The target, a peptidyl-tRNA hydrolase: MVVGNQLNGIQYQLNGSQLNATVLGGAGLIMFILRRRVRPFVTMPTGECKLVILVRTDLNMTKGKAAAQCCHAVLETYKQATRNYPEMVQRWEDLGQPKITLKVESDAELGELVSKARKAGLAAQAIRDAGRTQLIPGTRTVAAIGPGPAKMIDIITGHLKLY

The binder we start from, a nanobody: EVQLVESGGGLVQPGGSLRLSCAASGGTISDDVIGWFRQAPGKEREFVAAISVDEGLTAYADSVKGRFTISADNSKNTAYLQMNSLKPEDTAVYYCAKWDIFRNRDWGQGTLVTVSS

Structure prediction before any mutation:
């Protein structure tokens, strides 16, 4: 039986599989133990998923620096998304981890987009440079948003040009 | 293979209104994000507005917020851009496009909007 949250049994997704709660007349203890599993992932969209990377072009980073910062951003959002949205991450991985890089032209723009993404419930992380190059230490250089529903990410970032 | 055709452009006075259409054929628009872009002479193509048709989510460039409204009519398989309070700086060729996951798109001929007294 598939149970959302309130029926005689509760269905959980555990280790990426669907778990049916067993309901027995006098066995309320077993049912009680299982019913408190919250499934934020049952609302995950079924459509395409992607990740976008915002690259500050106003900083004039070298190609190698920009590439390394993008890798760092993907790793940080991957860690966040794996904790909070493991089924979305699995779907994104199954789809080949689609990702694109986009231009942003200021720290303010980068911060605004990360904030919008977080308010929309998306994983989003900005990367600060450690100061081992010509950049001021703590400069936000890139950010990543996702993995998440492609349509939502496109609405938030659709005005940006490809990097 | 969804094909998109823009229409509705023309000459309009400052302060006037115009509605652009983006008609789809060869598939439905309900599964996609449809965007409007524009290109003024000598300038790069810029984002205007987008809609996620089934979800009804919209986004607008700051320069058009409050003046332009994007919408869709699934029964006509068409997206619309209602442009109000038009200004001379809105003069451009307007394009609609469907985004794929990597934002690849084929641009059509567009529809010219001229805002001039």
């Amino acid at each position: 039986m598939v149970v959302g949250n309130q029926l005689n049994g509760i269905q959980y997704q555990l280790n990426g599989s669907q778990l049916n709660a067993t309901v027995l007349g006098g066995a309320g203890l077993i049912m009680f133990i299982l019913r408190r599993r919250v499934r934020p992932f049952v609302t995950m969209p079924t459509g395409e998923c992607k990740l976008v990377i915002l690259v500050r072009t106003d900083l004039n980073m070298t190609k190698g620096k920009a590439a390394a910062q993008c890798c760092h951003a993907v790793l940080e959002t991957y860690k966040q998304a794996t904790r909070n949205y493991p089924e979305m991450v699995q779907r994104w991985e199954d789809l080949g981890q689609p990702k694109i890089t986009l231009k942003v032209e200021s720290d303010a723009e980068l911060g605004e987009l990360v904030s919008k993404a977080r308010k929309a419930g998306l994983a989003a992380q900005a990367i600060r440079d450690a100061g081992r190059t010509q950049l001021i230490p703590g400069t936000r250089t890139v950010a990543a948003i996702g993995p998440g529903p492609a349509k939502m990410i496109d609405i938030i970032t659709g005005h940006l040009k490809l990097y | 293979e969804v094909q998109l055709v823009e229409s509705g452009g023309g000459l309009v006075q400052p302060g006037g209104s115009l509605r652009l259409s983006c008609a789809a054929s060869g598939g439905t628009i309900s599964d996609d994000v449809i965007g409007w872009f524009r290109q003024a002479p000598g300038k790069e193509r810029e984002f205007v507005a987008a809609i996620s048709v089934d979800e009804g989510l919209t986004a607008y460039a700051d320069s058009v917020k409050g003046r332009f409204t994007i919408s869709a009519d699934n029964s006509k398989n068409t997206a619309y851009l209602q442009m109000n309070s038009l200004k001379p700086e809105d003069t451009a060729v307007y394009y609609c496009a469907k985004w794929d996951i990597f934002r690849n798109r084929d641009w059509g001929q567009g529809t010219l909007v001229t805002v001039s007294s």

Residues are counted straight along each chain, so these are not standard antibody numbers. Everything I say about structure or binding today, outcomes included, comes out of a model; none of it has been measured at the bench.

The site on the target is a patchwork. One helix offers K151, M152, D154, I155 and T157; two strands offer I100 and L102; the loops around them add E48, K50, P98 and the stretch from G158 to L162. So there are greasy patches, several lysines and a couple of acids.

The starting binder meets it with all three CDRs and some framework. In CDR1, D31 makes a backbone H-bond to target K151, and V33 rests on the same lysine. In CDR2, E55 forms a salt bridge with K151, while S52, L57 and A59 lie against I155. In CDR3, W99 covers D154 and G158, I101 sits among E48, K50 and P98, F102 touches P98 and I100, and R103 pairs with D154 while lying uncomfortably near K50. From the framework, E44 pairs with K161, and F47 contacts G158 and H159.

## A59I + R103I

Binding of this binder to the target, given A59I + R103I, is predicted to drop sharply, so the starting binder remains the working design. R103 in CDR3 has a salt bridge with target D154, H-bonds to T157, and contact with I100 and L102. Isoleucine could still offer grease to the strands, but it has no charge or polar group to replace the rest, which probably hurts. A59, in CDR2 against I155, also becomes bulkier, and the model finds no reliable placement for either new side chain.

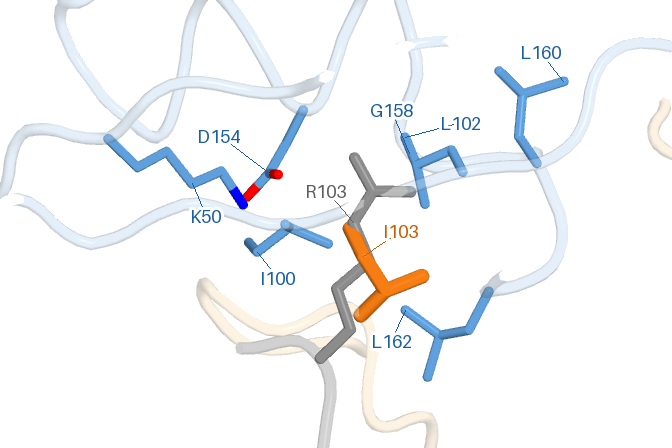
R103I in close-up, with the old side chain gray, the new one orange, and target residues including K50, I100, L102 and D154 blue. Each close-up shows one of several predicted models, with close polar atoms joined by dashes; a bond that most other predictions lack is treated as absent in the text.

## D31E + T58N + I101T

With D31E + T58N + I101T, binding is predicted to deteriorate badly versus the working design, which stays unchanged. E31 in CDR1 keeps its backbone H-bond to target K151, and position 58 in CDR2 is marginal before and after. I101 in CDR3 changes more: threonine keeps the backbone H-bond to K50 and gains an H-bond to E48, but loses the packing on E48 and P98. Less greasy surface there may be part of the cost, though three mutations arrive together. E55 also loses its salt bridge with K151, while D54 gains one.

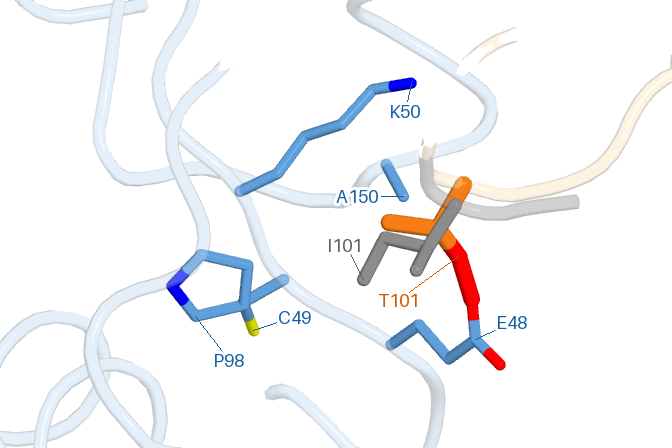
I101T in close-up, beside target E48, K50 and P98.

## D32E + I101K

Introducing D32E + I101K into the binder greatly decreases its predicted affinity for the target. The working design does not move. D32, in CDR1, only grazes target K151, and glutamate keeps its negative charge. I101 sits in CDR3 against E48, K50 and P98; lysine there brings a positive charge close to target K50, a likely source of repulsion. The model has no trustworthy pose for the pair, so we can't say where the new side chains go.

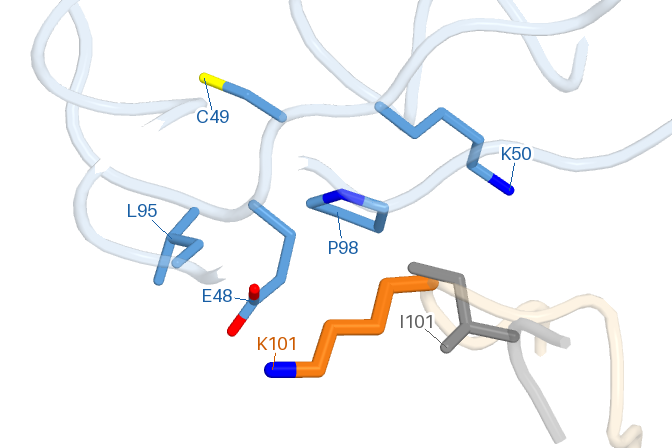
I101K in close-up, with target E48, K50, L95 and P98 around it.

## I101L + F102S

Given I101L + F102S, predicted binding drops by a wide margin, and the working design is kept. These are neighbors in CDR3: I101 lies on target E48, K50 and P98, and F102 on P98 and I100. Leucine is as greasy as isoleucine and differs mainly in shape. Serine is the bigger change, giving up an aromatic ring for a small polar group beside a greasy patch, which probably costs contact. The pair was not separated, and the modelled interface is too uncertain to divide the blame.

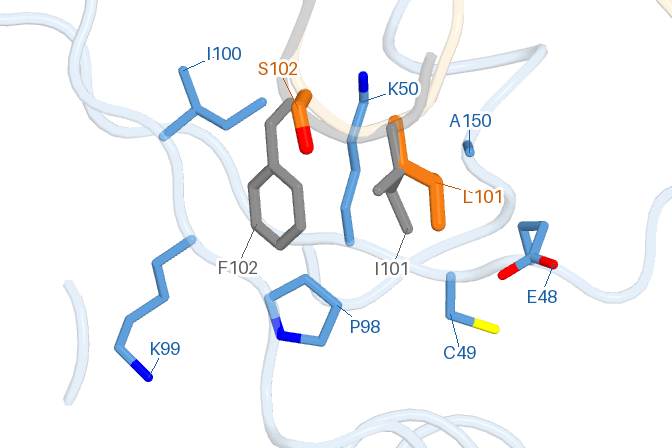
I101L and F102S in close-up, near target K50, P98 and I100.

## E55H

With the single mutation E55H, binding is predicted to deteriorate strongly versus the working design, so E55 stays. In CDR2, E55 both touches target K151 and forms a salt bridge with it. Histidine still touches the lysine, but the salt bridge is gone, and the whole binder shifts in the model. Losing a negative charge opposite a lysine is the plausible reason.

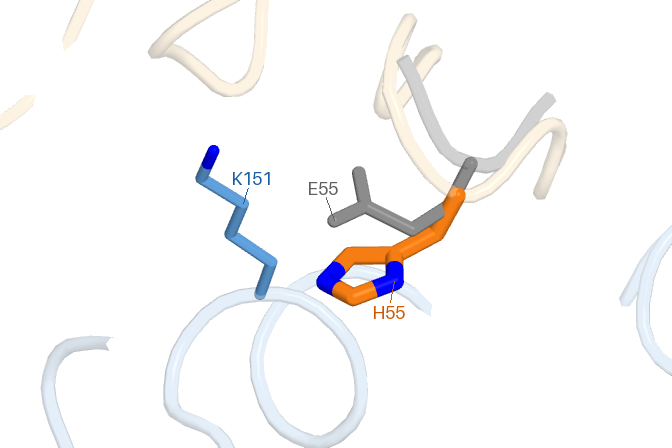
E55H in close-up, facing target K151, with the old binder laid onto the new pose.

## S52L

Introducing S52L into the binder increases its predicted affinity for the target, and L52 joins the working design. S52, in the middle of CDR2, reaches only target I155. Leucine covers I155 and K151 too, and nearby L57 now reaches M152. A larger greasy side chain likely suits this part of the helix. The charges rearrange as well: E55 loses its salt bridge with K151, and D32 in CDR1 picks one up.

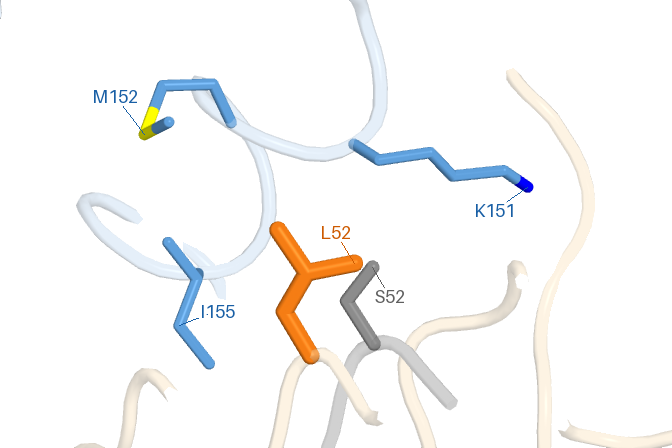
S52L in close-up, over target K151, M152 and I155.

## L52D + I101D

Binding to the target, given L52D + I101D, is predicted to fall steeply, so the working design keeps L52 and I101. L52 lies on target K151 and I155; I101 on E48, K50, P98 and A150. Each position has a lysine within reach, which might seem to invite an acid. But each also rests on greasy surface, which a charged aspartate covers poorly, and that is probably why the exchange fails. With no dependable pose, any new salt bridge remains a guess.

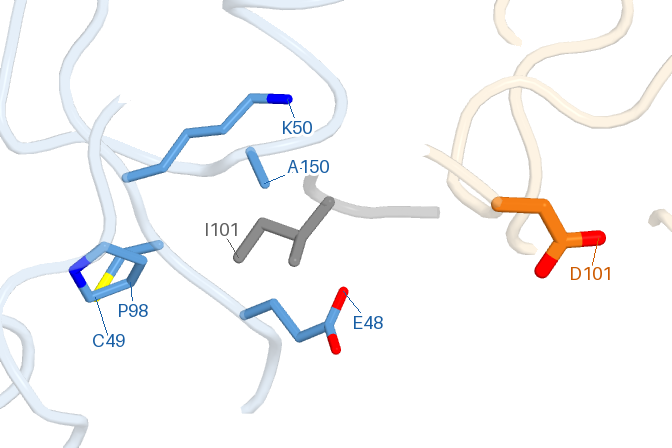
I101D in close-up, near target E48, K50, P98 and A150, with the variant laid onto the earlier design's pose.

## V33F + D100E

With V33F + D100E, predicted binding deteriorates heavily versus the working design, and both mutations are dropped. V33 in CDR1 lies against target K151, and D100 in CDR3 comes only lightly near K50. Glutamate keeps the charge and is just a little longer. Phenylalanine is much larger than valine, and may be too big for the space by the helix. That remains a suspicion, since the two changes come together and the model commits to no pose.

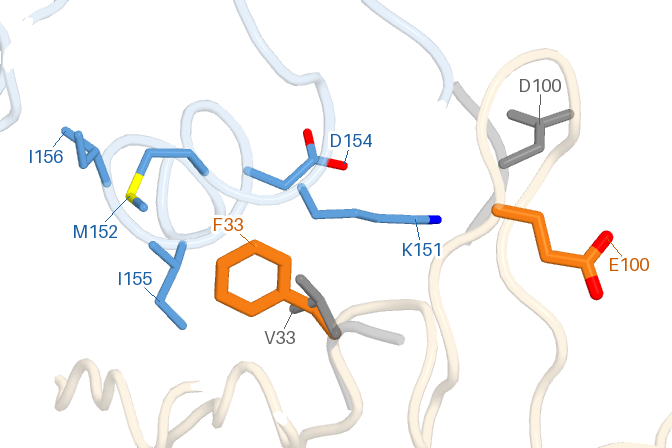
V33F and D100E in close-up, with target K151, D154 and I155 drawn and the variant laid onto the earlier design's pose.

## E55H + R103H

Introducing E55H + R103H into the binder increases its predicted affinity for the target, and both histidines enter the working design. By now E55 has no steady contact, since D32 holds K151, so there is no salt bridge here for H55 to lose; it lands on target V42. R103 gives up its salt bridge with D154 and its H-bonds to T157, but also its awkward closeness to K50. H103 keeps the packing on I100, L102 and L162, adds G158, and H-bonds to the backbone of L160. Relief from like charge may help, though the binder also shifts and the two histidines were not tested apart.

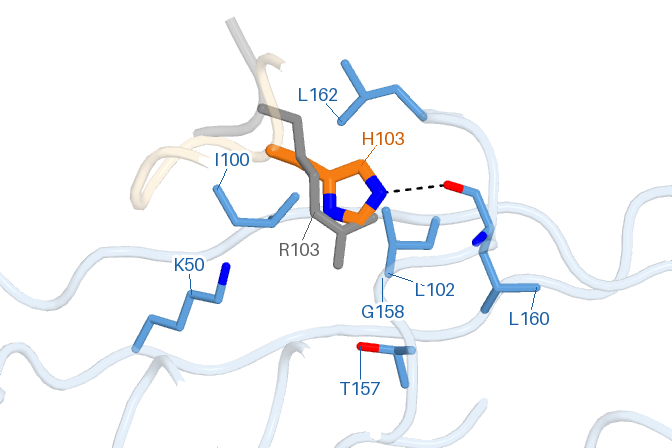
R103H in close-up, among target K50, I100, L102, L160 and L162.

## H55Y + D100W + H103Y

Given H55Y + D100W + H103Y, predicted binding drops severely, and the working design keeps its histidines. H55 sits on target V42, D100 barely meets K50, and H103 fills a spot between I100, L102, G158 and L162. All three replacements are larger aromatics, and D100W also removes a negative charge near a lysine. Crowding is a reasonable guess, but the model gives no secure placement to check it against.

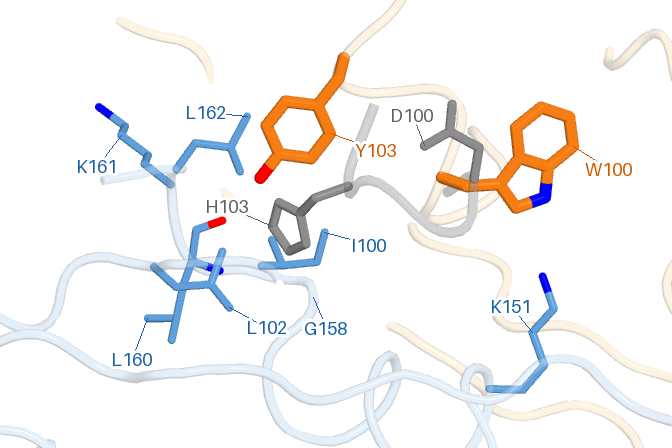
H103Y and D100W in close-up, near target I100, L102, G158 and L162, with the variant laid onto the earlier design's pose.

## A59E

With A59E, binding is predicted to hold steady versus the working design, so A59 is retained. This alanine, late in CDR2, only brushes target I155. Glutamate reaches a different residue, K116, and forms a salt bridge. At the same time L52 loses its packing on K151. The gain and the loss may simply offset each other.

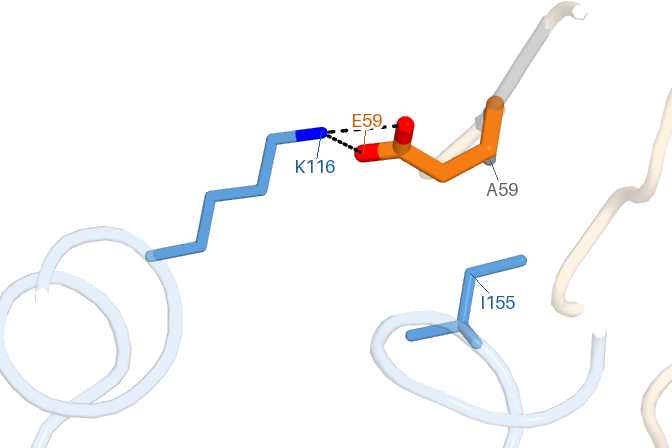
A59E in close-up, with target K116 and I155.

## I101W + H103Y

Introducing I101W + H103Y into the binder greatly decreases its predicted affinity for the target, and neither is adopted. I101 rests on target E48, K50 and P98 and makes a backbone H-bond to K50. H103 touches I100, L102, G158 and L162 and H-bonds to the backbone of L160. Both replacements are bulkier, and probably fit less well in spots already occupied. The contacts can't confirm it, because the modelled pose is unreliable.

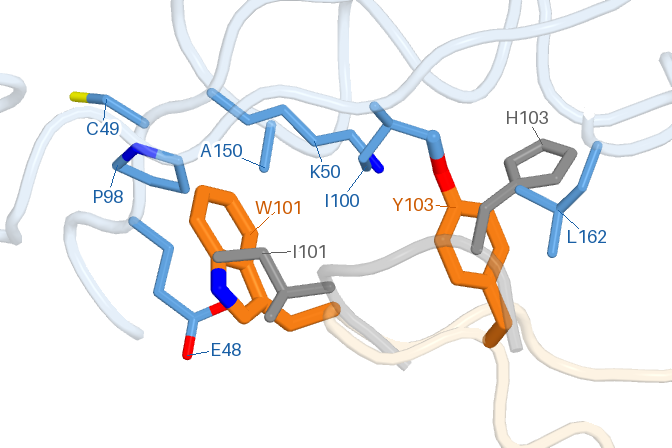
I101W and H103Y in close-up, near target K50, P98, I100 and L162.

## L52Y + L57I + R105K

Binding to the target, given L52Y + L57I + R105K, is predicted to rise, and all three become part of the working design. In CDR2, Y52 still covers target K151 and I155 and now M152 as well; I57 keeps the contacts of L57 with M152 and I155. In CDR3, K105 loses the H-bonds R105 made to the backbone of G158 and L160. The broader aromatic surface at 52 is a likely contributor, but the three were never separated, and the pose moves too.

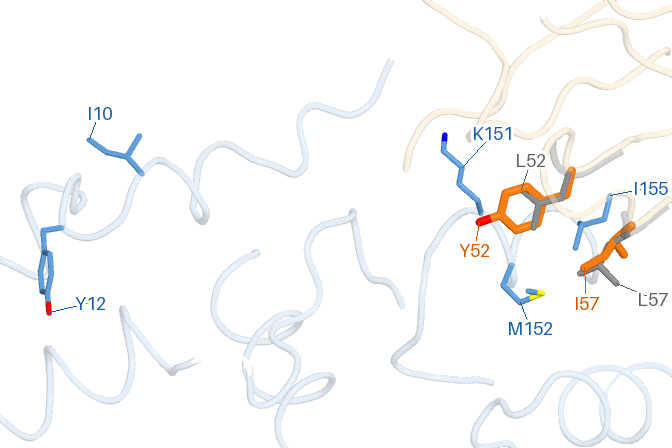
L52Y and L57I in close-up, against target K151, M152 and I155.

## D31S + D32S + H103S

With D31S + D32S + H103S, binding is predicted to deteriorate greatly versus the working design, which is left alone. D31 hardly meets target K151, and neither does S31. D32, though, has a salt bridge with K151 that S32 can't make. S103 finds an H-bond to K50 and still touches I100, but loses L102, G158, L162 and the H-bond to L160. Lost charge pairing and lost surface both plausibly count; their shares are unknown.

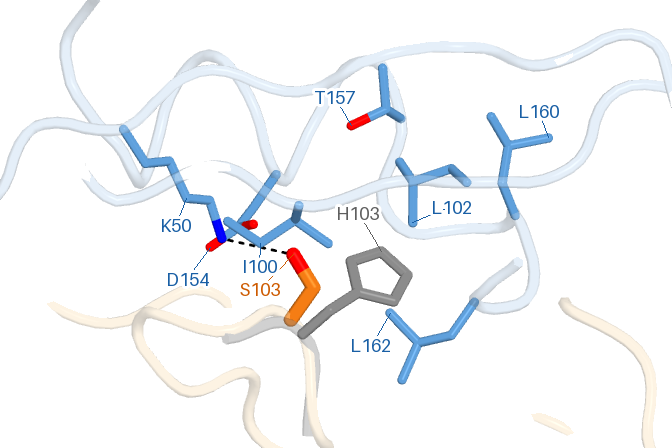
H103S in close-up, among target K50, I100, L102, L160 and L162.

## H103G

Introducing H103G alone into the binder decreases its predicted affinity for the target, clearly though not drastically, so H103 stays. Glycine has no side chain, so the packing on target I100, L102, G158 and L162 goes, along with the H-bond to the backbone of L160. F102 picks up contact with I100, which evidently doesn't make up for it. Here the change stands alone, so the predicted loss belongs to position 103.

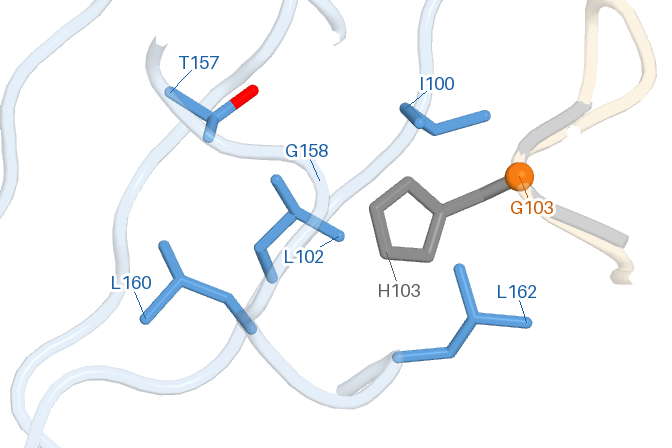
H103G in close-up, with target I100, L102, G158, L160 and L162.

## Where we end up

The best design overall is the one carrying S52Y, E55H, L57I, R103H and R105K, predicted to bind far better than the starting binder: EVQLVESGGGLVQPGGSLRLSCAASGGTISDDVIGWFRQAPGKEREFVAAIYVDHGITAYADSVKGRFTISADNSKNTAYLQMNSLKPEDTAVYYCAKWDIFHNKDWGQGTLVTVSS

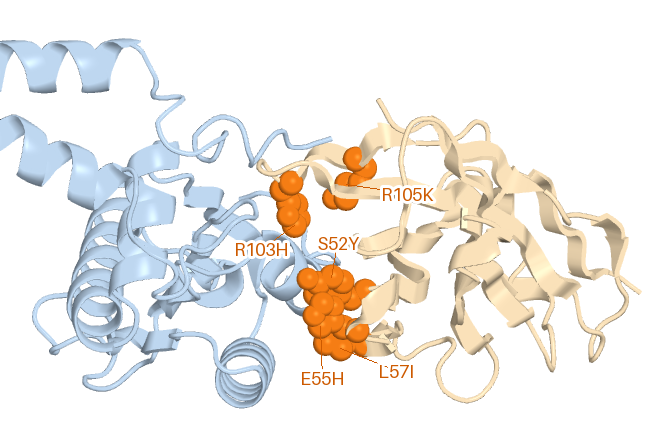
The whole final complex, target pale blue and binder pale orange, with the side chains that differ from the start as orange spheres.

So what does this target want, as far as the predictions go? They favor a large, greasy or aromatic side chain at position 52, over K151, M152 and I155. Leucine beats serine there on its own; tyrosine looks better still, but it came with company. Position 57 suits a greasy residue facing M152 and I155.

K151 wants a negative partner. E55 can play that part in the starting binder, and D32 takes it over later, which may be why histidine at 55 fails early and is tolerated afterwards.

At 103, the predictions favor a mid-sized polar ring. Glycine alone is worse, and isoleucine, serine and tyrosine all appear in losing combinations. At 101, keep isoleucine against E48, K50 and P98: threonine, lysine, leucine, aspartate and tryptophan all sit in designs that fall far behind, though never alone. V33 also looks best left small, with the same caution.

W99 on D154 and G158, E44 paired with K161, and F47 on H159 contribute contacts in the final model, but were never varied, so their importance is untested. Above all, avoid putting charge on the greasy patches, extra positive charge near K50, or bulk where the fit already looks close.